Student: The target is a DUF2922 domain-containing protein from Clostridiaceae: MEKYLQMVFKTDQDKKVSLRVGVPRDDLDAAEVKTVMDLIIAKNIIHSNAGDLIAVDSAFLVETSTTDLEVAEL

The starting design is an antibody Fv: VH: QVQLVQSGAEVKKPGASVKVSCKASGYTFTKFFMHWVRQAPGQGLEWMGRIFPGLGLTKYAPRLQDRVTMTRDTSTSTVYMELSSLRSEDTAVYYCARDAYLPGGILYWGQGTTVTVSS VL: DVVMTQSPLSLPVTLGQPASISCKSSQSLKLDDVPDDLNWFQQRPGQSPRRLIYRNSRRDSGVPDRFSGSGSGTDFTLKISRVEAEDVGVYYCMQDLELPETFGQGTRLEIK

Predicted structure:
């Protein structure tokens, strides 16, 4: 089971840009996510062709699983 | 609580301009996009544009960009929408609307301002 | 511009029966692997619009669970499992991926 935080931001060029960070804490809550996203905007540390990040759009905690498929030999 | 209070109804003649205000309270004015959306009588919703008050950045719907101007006054937490060269088809209710904060997208609406353009 | 096409435009429904409203976009509303950027609004007579559904299928706080959204890419549906008298009004889909943001034409829901 993989977990990551997908964050979506609005830019000063009227675009949406997503940023993914892996393996978030089990106890990550919405207030902490807001704090992190506000900090990312304030620090202006993400370089993008789509412009500078200026506003929060959305955030999703994503869980995925992978199942091996077995193929019988001929 | 988030509140968006708009200026009162306006009656205008063709060719005039109208400036509608939207006073925001209950949140940090500079951190959220403010949209303007209008609705002609018996018609659907039309997005007019948006402003980011913290930077004064605007984007207008292409159909209106030659006639619409959005401004803000951060000292009064007020956004303004001005529409020039009014025509009868500009008769509508004009709404300001603010994005939500997580998840984003338009969530909070003003009460609407009726603008009537008549000869 | 992304064109949003709703059907039907008029929807008479008997109280207690289900209702279904279709919304089609002229282009995909996907951004990466996040939920599609499609919203549904309700406008009751004489009122400002109210958001019901965001990101295709997620209900806003206070929205009854008889409202549900589904679909993907370009084809989206709003369902009301059992229509109540308070549901009378006009329903709009809206895309929020590309500027200008665009609404569907609206679907007027009426009680037969």
């Amino acid at each position: 089971m993989e977990k990551y935080l997908q964050m979506v931001f609005k830019t000063d060029q009227d675009k949406k840009v997503s940023l993914r960070v892996g393996v978030p804490r089990d106890d990550l809550d919405a207030a902490e996510v807001k704090t992190v996203m506000d900090l990312i905007i304030a620090k202006n540390i993400i370089h993008s062709n789509a412009g500078d990040l200026i506003a929060v759009d959305s955030a999703f905690l994503v869980e995925t699983s992978t199942t091996d498929l077995e193929v019988a030999e001929l | 609580q988030v509140q968006l209070v708009q200026s009162g109804a306006e009656v205008k003649k063709p060719g005039a301009s109208v400036k509608v205000s939207c006073k925001a309270s209950g949140y940090t004015f500079t951190k959220f996009f403010m949209h303007w959306v209008r609705q002609a009588p018996g018609q659907g919703l039309e997005w007019m544009g948006r402003i980011f008050p913290g930077l004064g950045l605007t984007k207008y719907a292409p159909r209106l960009q030659d006639r619409v101007t959005m401004t803000r006054d951060t000292s009064t937490s007020t956004v303004y929408m001005e529409l020039s060269s009014l025509r009868s088809e500009d008769t509508a209710v004009y709404y300001c609307a603010r994005d939500a904060y997580l998840p984003g997208g338009i969530l909070y609406w003003g009460q609407g301002t009726t603008v009537t353009v008549s000869s | 511009d992304v064109v949003m096409t709703q059907s039907p435009l008029s929807l008479p429904v008997t109280l207690g029966q289900p209702a279904s409203i279709s919304c089609k976009s002229s282009q995909s509303l996907k951004l990466d692997d996040v939920p599609d950027d499609l919203n549904w609004f309700q406008q009751r007579p004489g009122q400002s619009p109210r958001r019901l559904i965001y990101r295709n299928s997620r209900r806003d706080s206070g929205v009854p669970d008889r409202f549900s959204g589904s679909g993907s890419g370009t084809d989206f549906t709003l369902k009301i499992s059992r229509v109540e008298a308070e549901d009378v009004g006009v329903y709009y889909c809206m895309q929020d991926l590309e500027l200008p943001e665009t609404f569907g034409q609206g679907t007027r829901l009426e009680i037969k």

How does it sit on the target?

Tutor: It covers a set of strands and a neighboring helix. Numbering sequentially along the antibody's heavy chain (HC) and light chain (LC), HC F33 and F52 lie around target A55, HC Y101 and L102 reach the helix, and LC loops surround target F60. Salt bridges tie down target K10, D14, K16, R20 and D57. These structures and all the binding effects, however plausible, are computed rather than measured.

Student: Is LC R55E likely to hurt the interaction?

Tutor: Yes, it likely hurts it badly. LC R55 forms a salt bridge with target D57, hydrogen-bonds to S58 and rests against F60. The variant has no reliable placement, but glutamate would presumably repel target D57, outweighing any attraction to nearby K16.

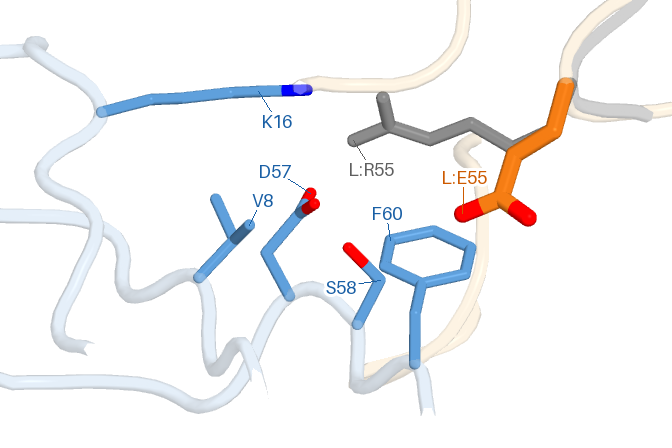
LC R55E near target K16, D57, S58 and F60, with the old side chain gray, the new one orange and target residues blue. In every panel, a dashed line is a polar contact in that particular model; only those that persist from model to model count as bonds in the text.

Student: Can a variant with HC G104Y and LC R55F be expected to out-bind the current lead?

Tutor: No, it is predicted to fall far short, with no settled pose. Both original residues hold target D57, HC G104 through a backbone hydrogen bond. Tyrosine may crowd that close approach, and phenylalanine cannot form a salt bridge, but their effects can't be separated.

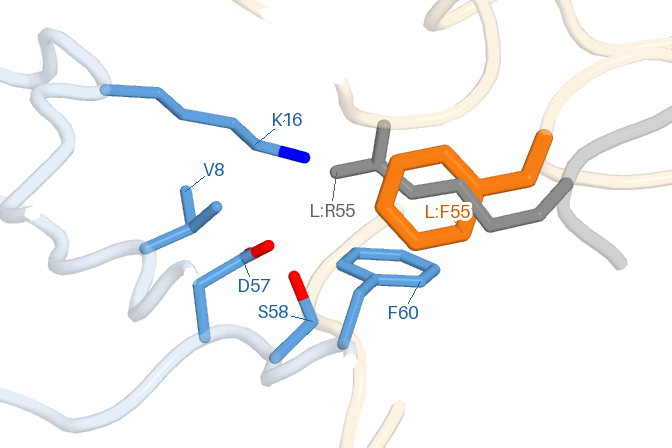
LC R55F near target D57, S58 and F60.

Student: True or false: LC D33K with LC L99K strengthens predicted binding.

Tutor: False; predicted binding gets weaker. LC D33 hydrogen-bonds to target Y4 and pairs with R20, while LC L99 lies against target D14. The new contacts are uncertain. A lysine facing target R20 may be repelled, and the one near D14 evidently doesn't rescue the pair.

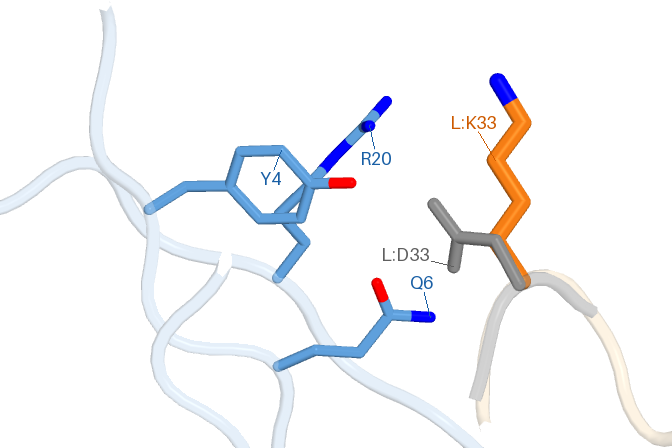
LC D33K near target Y4, Q6 and R20.

Student: Is modelled binding impaired by LC D33S with LC R58V?

Tutor: Yes, it is predicted to be impaired. Serine gives up the charge that pairs with target R20, and valine may be too short to reach target F60 as LC R58 does. Either could matter, and no dependable structure emerges.

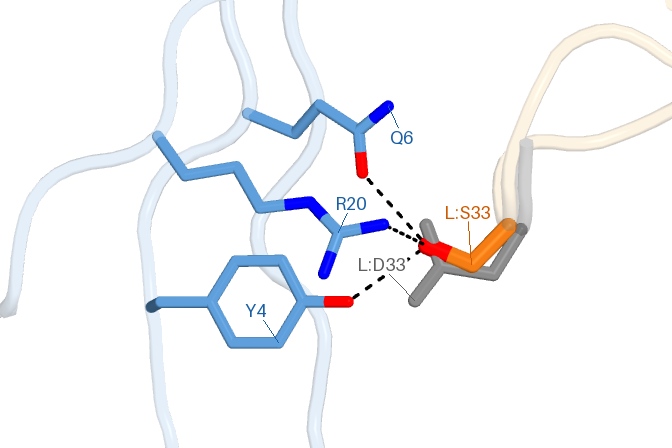
LC D33S near target Y4, Q6 and R20.

Student: Is HC D99L predicted to strengthen or weaken binding?

Tutor: Predicted to weaken it greatly. HC D99 forms a salt bridge with target K10. How the variant sits is unclear, but leucine would probably leave that lysine's charge without a partner inside the interface, which is costly where water is scarce.

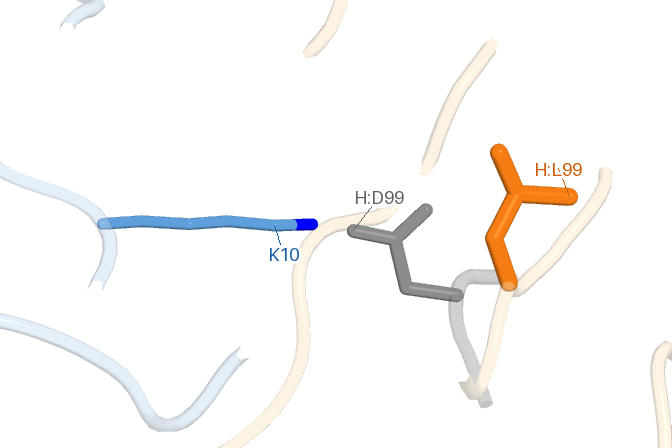
HC D99L beside target K10.

Student: True or false: HC Y101K with HC L102Q would boost predicted affinity.

Tutor: False; predicted affinity drops sharply. Both original residues nestle against target K34 and V56. The tyrosine also hydrogen-bonds to target D38, and the leucine touches M37 and S58. With no firm pose to inspect, I infer that two flexible polar side chains fill this patch poorly, and the lysine may also repel target K34.

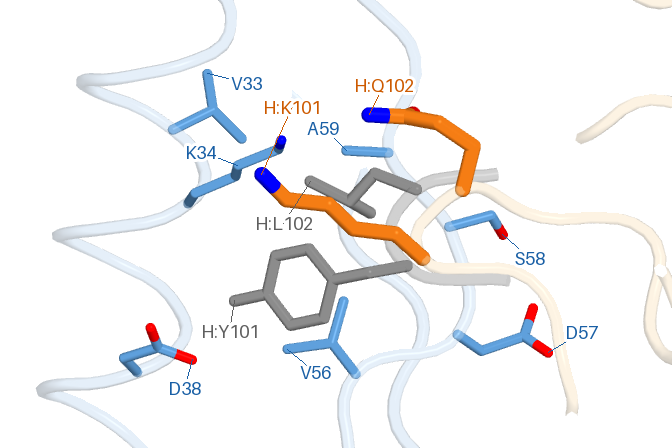
HC Y101K and L102Q near target V33, K34, D38 and V56.

Student: Are HC F52I and HC D99Q together likely to hurt the interaction?

Tutor: Yes, they likely hurt it severely, leaving the binding mode unresolved. HC F52 covers target I54 and A55, which isoleucine may do less well. Glutamine is polar but cannot balance the charge of target K10. That fits the HC D99L result, though neither mutation is isolated here.

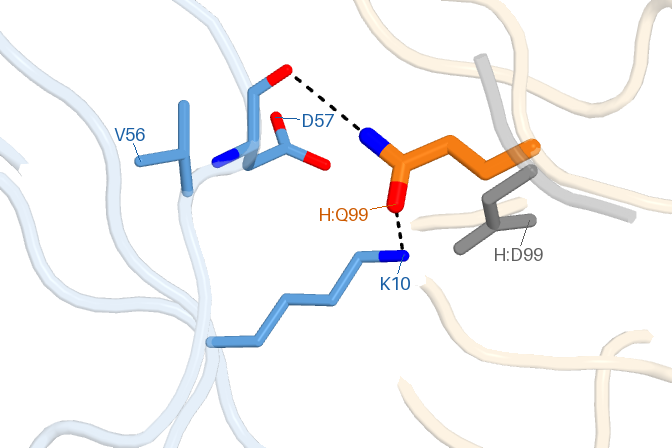
HC D99Q near target K10, V56 and D57.

Student: Can LC V34H out-bind the current lead in the predictions?

Tutor: No, it is predicted to fall short. LC V34 fits among target Q6, V8 and F60. Histidine's position can't be pinned down, but its rigid ring may be too bulky for that space.

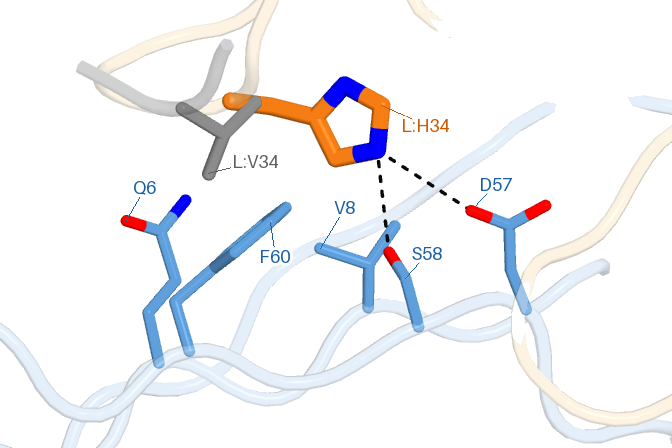
LC V34H near target Q6, V8 and F60.

Student: True or false: HC F52E strengthens modelled binding.

Tutor: False; modelled binding gets weaker. The phenylalanine ring lies on target I54 and A55, both nonpolar. The variant's geometry is uncertain, but glutamate probably loses that cover and puts a charge where nothing complements it.

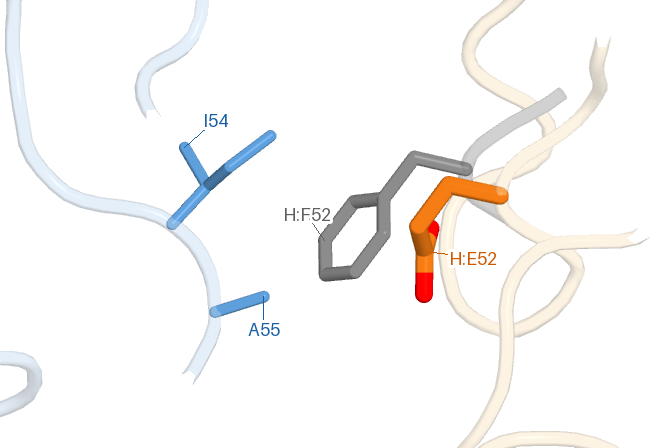
HC F52E beside target I54 and A55.

Student: Is computed binding impaired by HC F33L?

Tutor: Yes, heavily impaired in the prediction, which yields no trustworthy pose. HC F33 presses against target K10 and A55. Leucine is also hydrophobic, so the site seems to need the breadth or flat face of the ring.

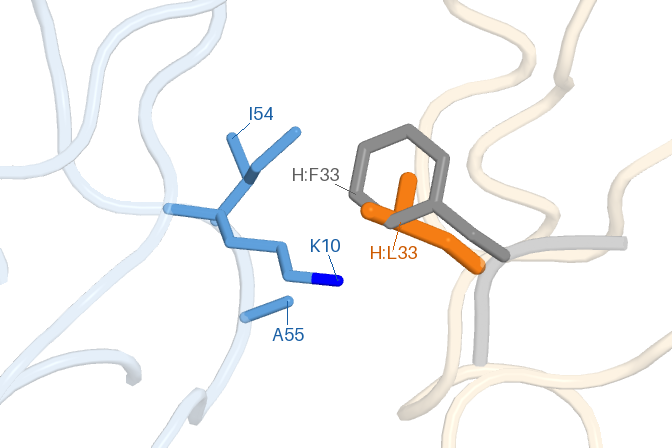
HC F33L near target K10, I54 and A55.

Student: Is LC V34N predicted to strengthen or weaken binding?

Tutor: Predicted to strengthen it, so this variant replaces the starting design as the current lead. Asparagine keeps the contact with target F60 and trades valine's packing against Q6 and V8 for hydrogen bonds to Q6 and S18. A compact amide apparently suits these polar neighbors in a way histidine's ring doesn't. An unfavorable approach between LC D96 and target D57 also disappears in this structure.

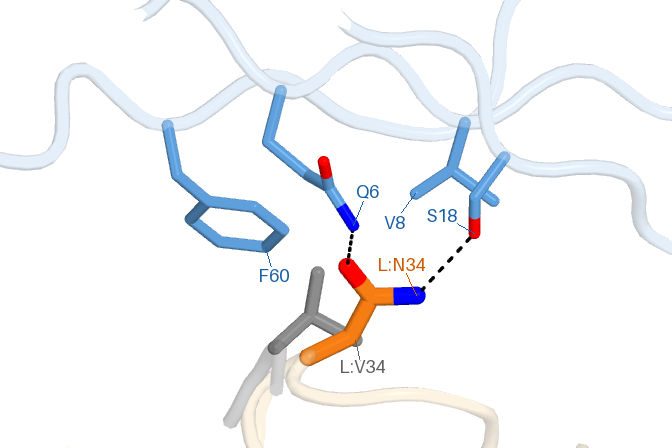
LC V34N near target Q6, V8, S18 and F60.

Student: True or false: adding HC L55R would boost expected affinity.

Tutor: True, expected affinity goes up, and the mutation joins the current lead. Leucine touches target I54, whereas arginine forms a salt bridge with D12 in a target loop. That pairing seems worth more than the lost packing, even though HC L102 also slips off target A59 and LC R58 off target F60.

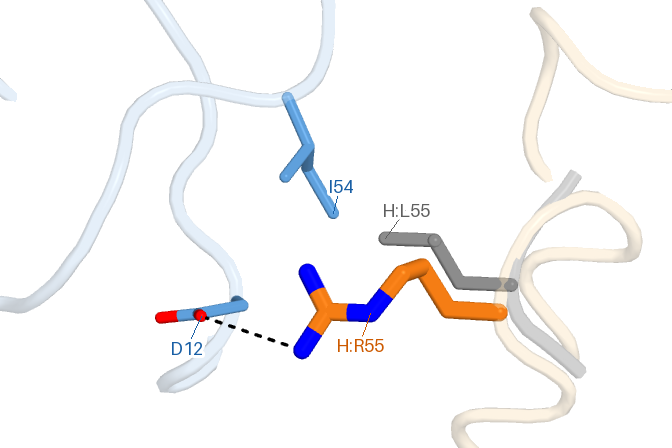
HC L55R near target D12 and I54.

Student: Is LC L31G likely to hurt the interaction?

Tutor: Yes, it likely hurts it a great deal. LC L31 lies along target K16, the lysine that LC D37 and D96 pair with. The variant can't be placed with confidence, but glycine removes that cover and may loosen the loop that also carries LC N34.

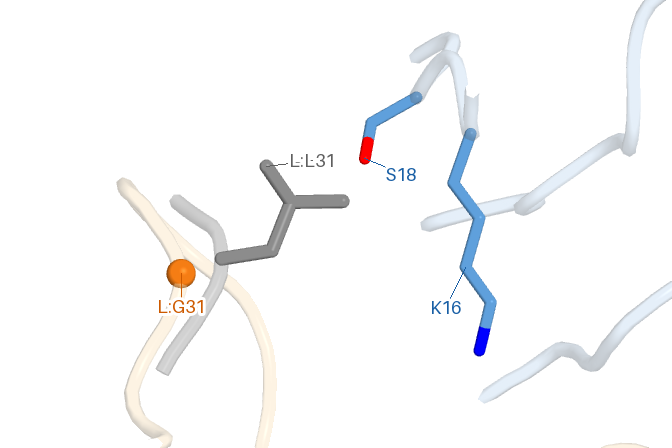
LC L31G near target K16 and S18.

Student: Can HC P103T with LC R55K be expected to out-bind the current lead?

Tutor: Yes, by a wide predicted margin, and both mutations are kept. Like arginine, LC K55 pairs with target D57 and hydrogen-bonds to S58, but it also leans on F60, which arginine no longer does in the preceding lead. HC T103 only grazes target D57 and S58, much as proline grazes D57.

Elsewhere, HC F52 regains target A55, and HC L102 shifts from target V56 and S58 to A30 and V33 on the helix. Replacing proline may let that loop resettle, but neither mutation can take the credit alone.

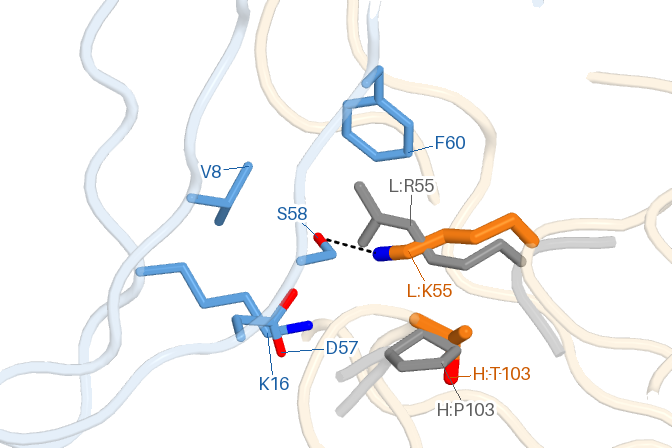
LC R55K and HC P103T with target K16, D57, S58 and F60.

Student: True or false: HC T103I strengthens predicted binding.

Tutor: False; predicted binding gets weaker, so threonine stays. Either residue only brushes target D57 and S58, so the direct contacts don't explain it. The effect may be indirect: LC K55 loses its hydrogen bond to target S58 and LC D96 its salt bridge to target K16, apparently outweighing reduced repulsion between LC D37 and target D57.

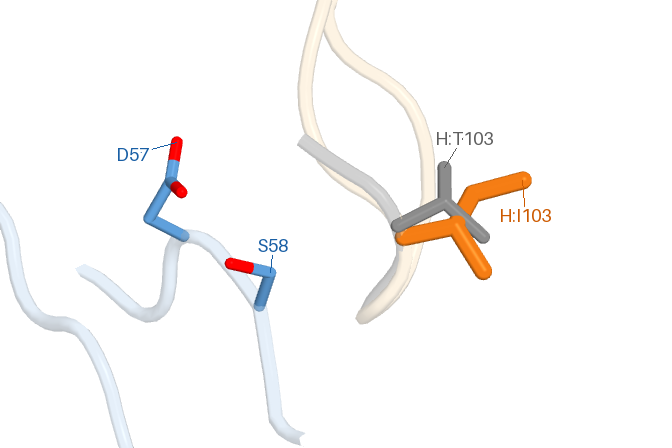
HC T103I beside target D57 and S58.

Student: Which design ranks highest overall?

Tutor: The one carrying LC V34N, LC R55K, HC L55R and HC P103T. It has a confidently modelled interface and is predicted to bind far better than the start: VH: QVQLVQSGAEVKKPGASVKVSCKASGYTFTKFFMHWVRQAPGQGLEWMGRIFPGRGLTKYAPRLQDRVTMTRDTSTSTVYMELSSLRSEDTAVYYCARDAYLTGGILYWGQGTTVTVSS VL: DVVMTQSPLSLPVTLGQPASISCKSSQSLKLDDNPDDLNWFQQRPGQSPRRLIYKNSRRDSGVPDRFSGSGSGTDFTLKISRVEAEDVGVYYCMQDLELPETFGQGTRLEIK

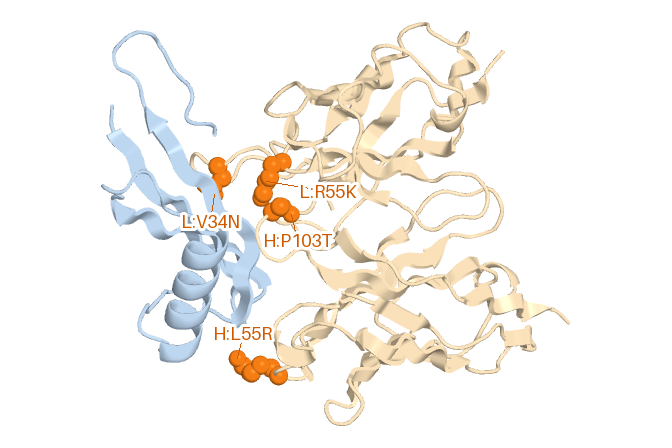
The whole final complex, with the target pale blue, the binder pale orange and side chains that differ from the start as orange spheres.

Student: What does this target want from a binder?

Tutor: The predictions favor matched charges: an acid at HC 99 for target K10, acids at LC 37 and 96 for target K16, arginine at HC 55 for target D12, and a positive residue at LC 55 for target D57. The best combination has lysine there alongside threonine at HC 103.

They also favor aromatic rings at HC 33 and 52 over target I54 and A55, tyrosine and leucine at HC 101 and 102 against the helix, leucine at LC 31 over target K16, and a compact amide at LC 34 for target Q6 and S18.

They argue against neutralizing HC 99, placing acids at LC 55 or HC 52, shrinking HC 33 or LC 31, and using histidine at LC 34 or isoleucine at HC 103. Keeping HC G104 and LC D33 also looks prudent, though that evidence comes only from paired mutations.